Side-chain swaps in a minibinder against a Lactuca virosa pectinesterase inhibitor domain-containing protein

Target sequence, possibly one domain of the full protein: MTSLSFTKIFFFFLITLLSSISNVYSSPPYEFVNQVCSKQDNPNLCLEVLKSDSRSEFAQNITIVTQIAVDFAVKNATKTRDYFRGVTAGPPGVMKSLSDCMDAYNNTITSLKICMSEDDCSLTSYDIHSAGDEVKRCQDIVDSNGAHGSFITSINTIIENVCWLCESLASLMCKD

Starting binder, 70 residues: SLKEGVKDFFNLTDEQTDAIFKIIDEASEDDDKLKELKEEAEEIIGNPSVSYFGKELVEAVVFIVEEERQ

The site is mostly helical. Binder helices 1 and 4 meet a hydrophobic surface that includes target L45, V49, F72, F151, I155, I158 and I159, with hydrogen bonds to target E48, K79 and N161. Binder helices 2 and 3 lie against the target's N-terminal stretch, around F11.

All structures and outcomes here come from computer prediction, and none has been measured in the laboratory. Each round alters the parent, meaning the best design so far.

1. Q: What does F53->Q/E68->M do?

A: The pair is predicted to weaken binding greatly. In binder helix 4, F53 nestles among target L45, E48, V49, F72 and I158, while E68 has no stable contact. The variant cannot be placed reliably on the target. A polar amide probably suits this oily patch poorly, though the two swaps are not separated here.

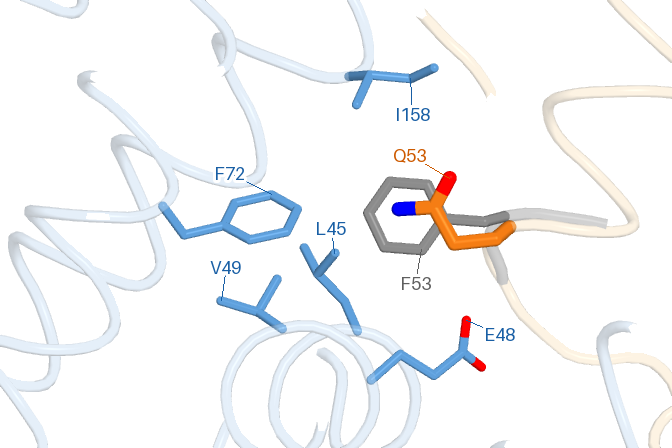
F53->Q overlaid on the parent's pose, with the old side chain gray, the new one orange, and target L45, E48, V49, F72 and I158 blue. Dashes in these pictures mark polar contacts in a single prediction; the text counts only contacts that most of the models share.

2. Q: How does I23->L/S51->D fare?

A: It is predicted to diminish binding sharply. Binder I23, in helix 2, rests on target F11, and the loop residue S51 has a backbone hydrogen bond with target S19. No dependable pose emerges afterward. The altered branching, the added charge or both could be responsible.

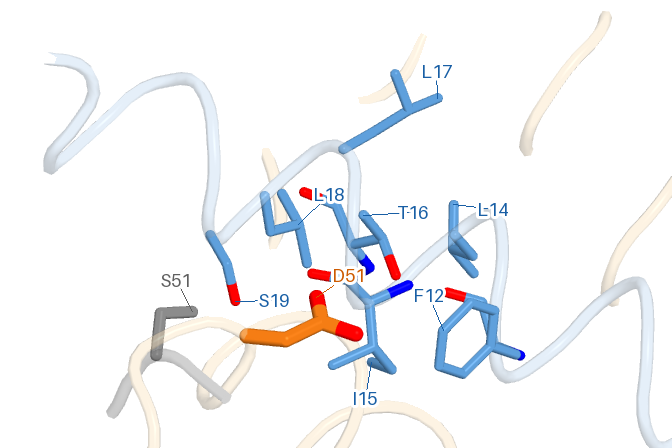
S51->D overlaid on the parent's pose, near target I15, L18 and S19.

3. Q: What happens with F53->A alone?

A: Predicted binding is far weaker, and the pose becomes uncertain. Alanine is nonpolar and favors helices, but it cannot span target L45, V49, F72 and I158 as the ring does. Together with round 1, this suggests that the position needs hydrophobic bulk.

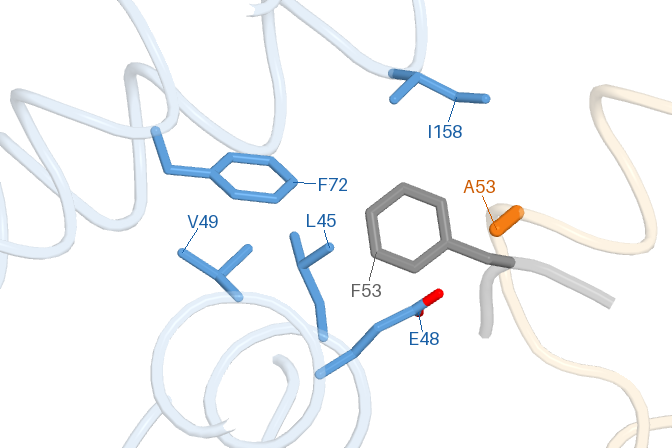
F53->A with target L45, E48, V49, F72 and I158.

4. Q: What follows from F9->M/I64->T?

A: These swaps are predicted to weaken binding severely. Binder F9, in helix 1, lies against target I155, I158 and I159, and I64, in helix 4, meets target F151. The variant has no trustworthy placement. Trading a rigid ring for a flexible chain may loosen the packing, as may a smaller, more polar residue at 64.

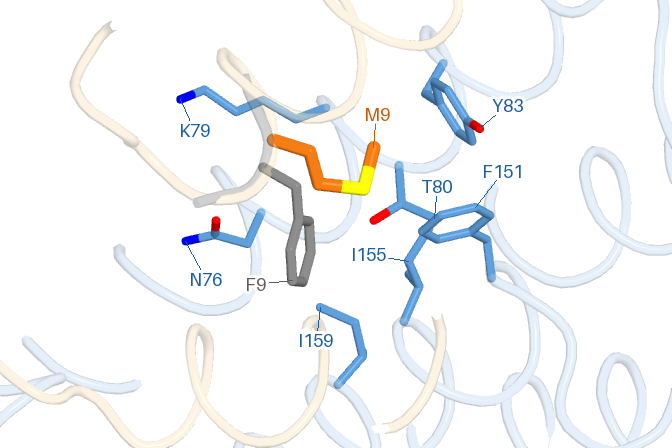
F9->M with target residues including F151, I155 and I159.

5. Q: What is the effect of L2->M?

A: Predicted binding stays about level, so the parent is kept. At the start of binder helix 1, methionine touches target F151 just as leucine does, and binder A60 gains a contact with the same ring. Either nonpolar chain seems adequate here.

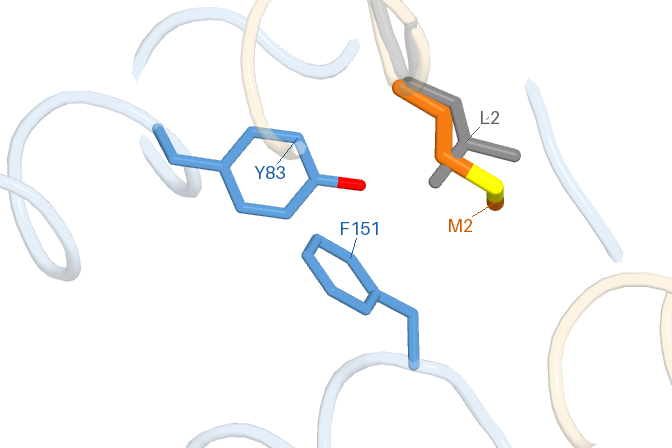
L2->M beside target Y83 and F151.

6. Q: How about F10->I?

A: This swap is predicted to diminish binding greatly. Binder F10, in helix 1, leans on target I158, and with isoleucine no reliable pose is found. Hydrophobicity alone appears insufficient: a shorter, branched chain may lack the ring's reach and flat face.

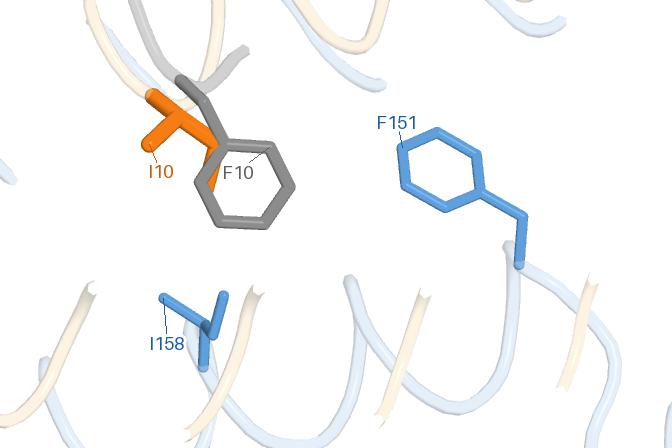
F10->I with target F151 and I158.

7. Q: What does Y52->N change?

A: A large weakening of binding is predicted. In binder helix 4, Y52 presses against target N44 and L45, hydrogen-bonds to N161 and has a backbone hydrogen bond with E48. The variant's placement is unresolved. Asparagine can form hydrogen bonds too, but is probably too short to combine them with that packing.

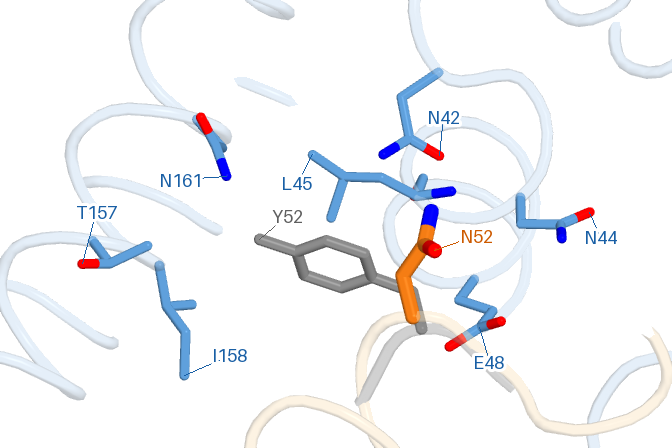
Y52->N overlaid on the parent's pose, among target N44, L45, E48, I158 and N161.

8. Q: What comes of V50->Y/I64->V?

A: Together they are predicted to weaken binding sharply. Binder V50, in a loop, only grazes target I15 and S19, while binder I64 sits on target F151. The variant yields no convincing pose. Tyrosine might crowd the loop, or valine might leave a gap, but neither can be singled out.

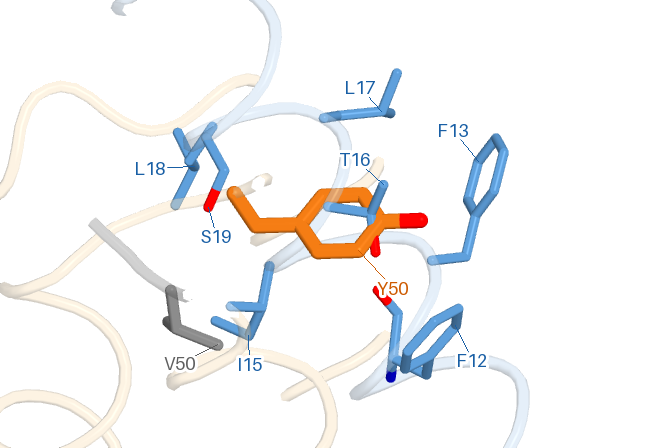
V50->Y overlaid on the parent's pose, near target I15, L18 and S19.

9. Q: How does F10->L/E40->I compare with the parent?

A: It is predicted to diminish binding by a wide margin. Binder L10 only brushes target I158, where F10 packs. In binder helix 3, E40 lies along target K8 and F11, whereas I40 holds no lasting contact. Binder A60 gains a contact with target F151, evidently too little to compensate. Loss of the ring, as in round 6, and loss of a negative charge near lysine are both plausible causes.

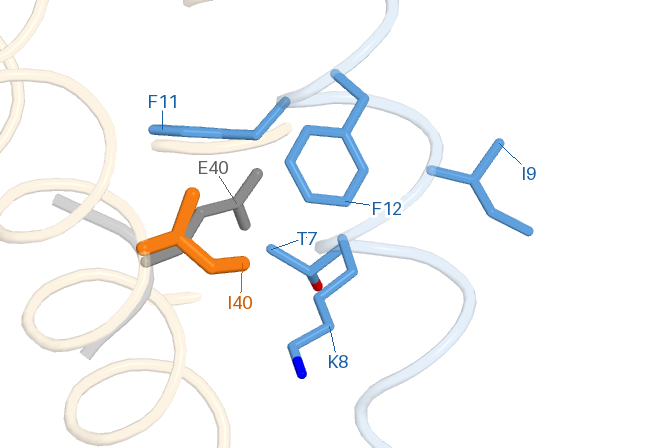
E40->I with target residues including K8 and F11.

10. Q: What does F9->R/E40->L do?

A: Modelled binding falls steeply, with no settled pose. Arginine brings charge to where binder F9 meets target I155, I158 and I159, while leucine removes the acid beside target K8. Either mismatch could contribute.

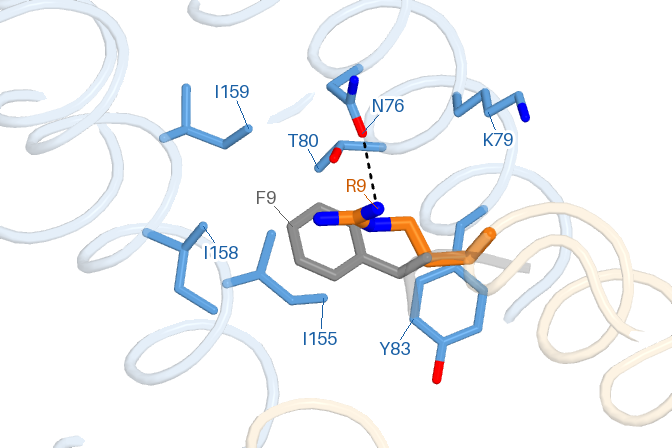
F9->R with target residues including K79, I155, I158 and I159.

11. Q: What happens with G54->A?

A: The swap is predicted to strengthen binding, and this variant becomes the parent. Binder G54, in helix 4, skims target I15, and A54 has no persistent target contact, so the contacts do not explain the gain. Alanine may steady the helix that carries binder Y52 and F53.

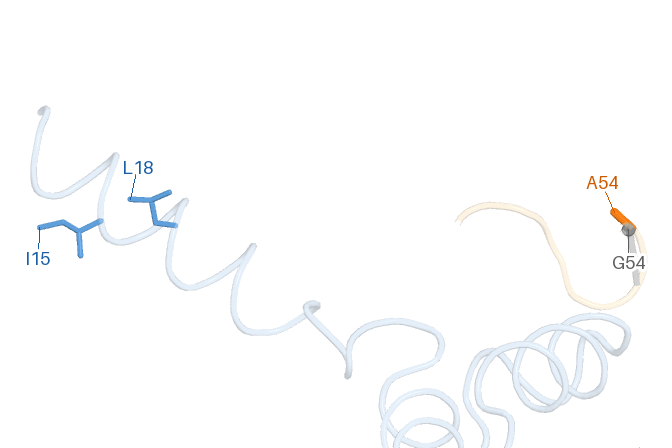
G54->A near target I15 and L18.

12. Q: How does K7->Q fare?

A: It is predicted to leave binding essentially unchanged and is not carried forward. Neither side chain at this helix 1 position engages the target steadily, which probably explains why the charge matters little.

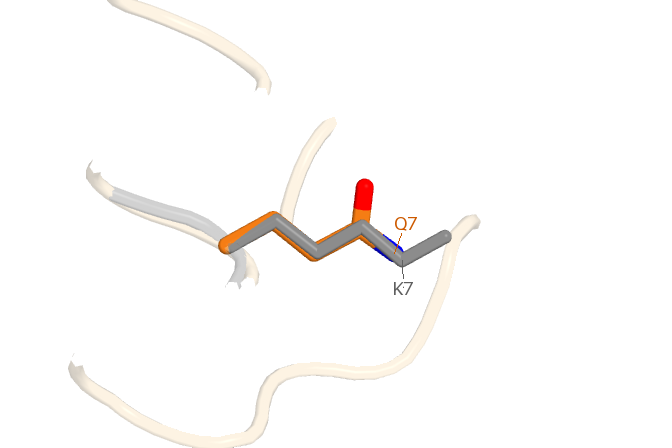
K7->Q with the parent overlaid on the new pose, and no target residue near enough to draw.

13. Q: What is the effect of F63->G?

A: Little change in binding is predicted, so the parent stays. In binder helix 4, the ring's packing against target G149 gives way to a backbone hydrogen bond with target S150. Binder E67 also gains a hydrogen bond to the S150 backbone but loses target P91. These gains and losses may roughly cancel.

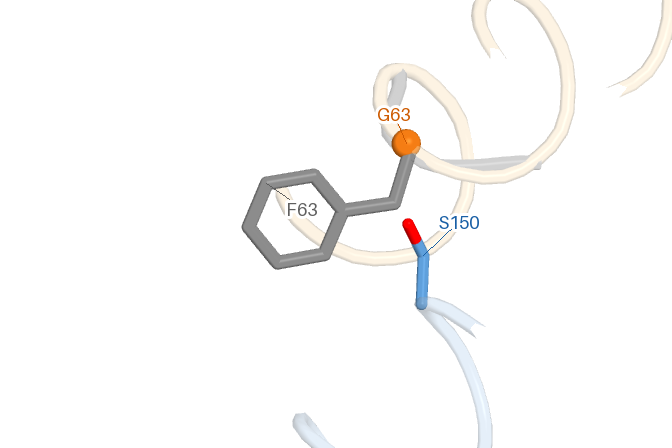
F63->G beside target S150, with the parent overlaid on the new pose.

14. Q: What follows from V50->A/F63->G?

A: The pair is predicted to boost binding, and both swaps are kept. In the parent, binder V50 just reaches target N44, whereas A50 forms a backbone hydrogen bond with it, as does binder P48. Binder S51 gains a hydrogen bond to target E48, and binder F9 now touches target N76. Binder position 63 trades target G149 for a faint contact with S150, and binder E67 loses target P91. Since F63->G alone is neutral, V50->A is implicated, by itself or in combination. A smaller side chain may let the loop settle closer.

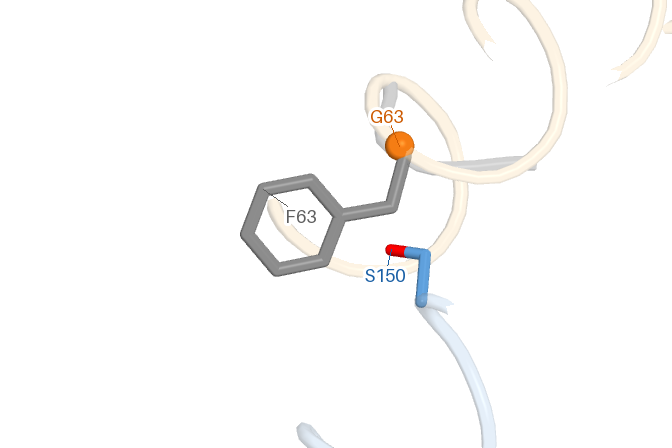
F63->G from the paired swap, beside target S150, with the parent overlaid on the new pose.

15. Q: What does F9->D do?

A: It is predicted to weaken binding greatly. Binder F9 contacts target N76, I155, I158 and I159, and the aspartate variant cannot be positioned with confidence. A short, charged side chain probably both loses packing and is costly to bury. Rounds 4 and 10 also fit a need for the ring.

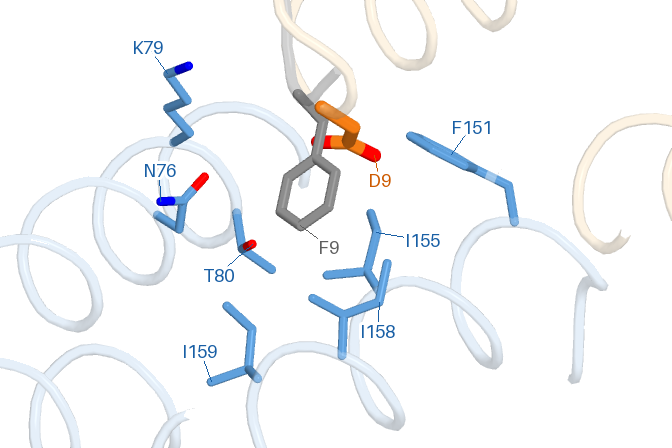
F9->D overlaid on the parent's pose, near target N76, I155, I158 and I159.

The best design comes from round 14 and carries V50->A/G54->A/F63->G. It is predicted to bind far more strongly than the starting binder, and its interface is modelled with confidence.

Final sequence: SLKEGVKDFFNLTDEQTDAIFKIIDEASEDDDKLKELKEEAEEIIGNPSASYFAKELVEAVVGIVEEERQ

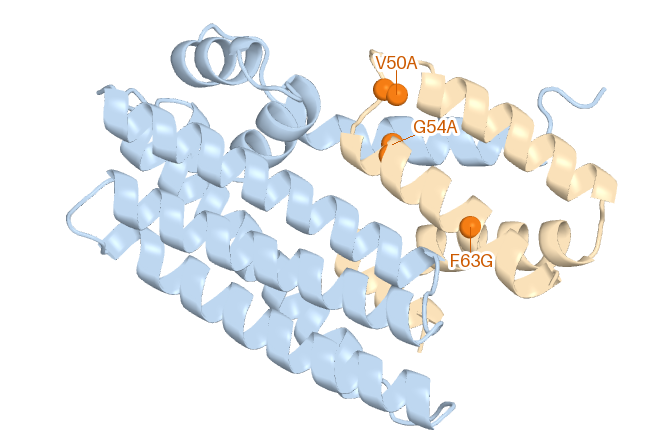
The final complex, with the target pale blue, the binder pale orange and the side chains that differ from the start as orange spheres.

The predictions favor an aromatic core at the interface: binder F9 against target I155, I158 and I159, binder F10 against target I158, and binder F53 across target L45, V49, F72 and I158. Binder Y52 adds both packing and a hydrogen bond to target N161. Nearby, they favor alanine at binder 54 and, alongside G63, alanine at 50, with the loop hydrogen-bonding to target N44 and E48.

Binder positions 2, 7 and 63 tolerate the swaps tried. Keeping binder I23, E40, S51 and I64 is prudent, although each is changed only in a pair. Above all, the predictions argue against replacing the core rings with small, polar or charged residues, or even with the nonaromatic hydrophobic ones tried here.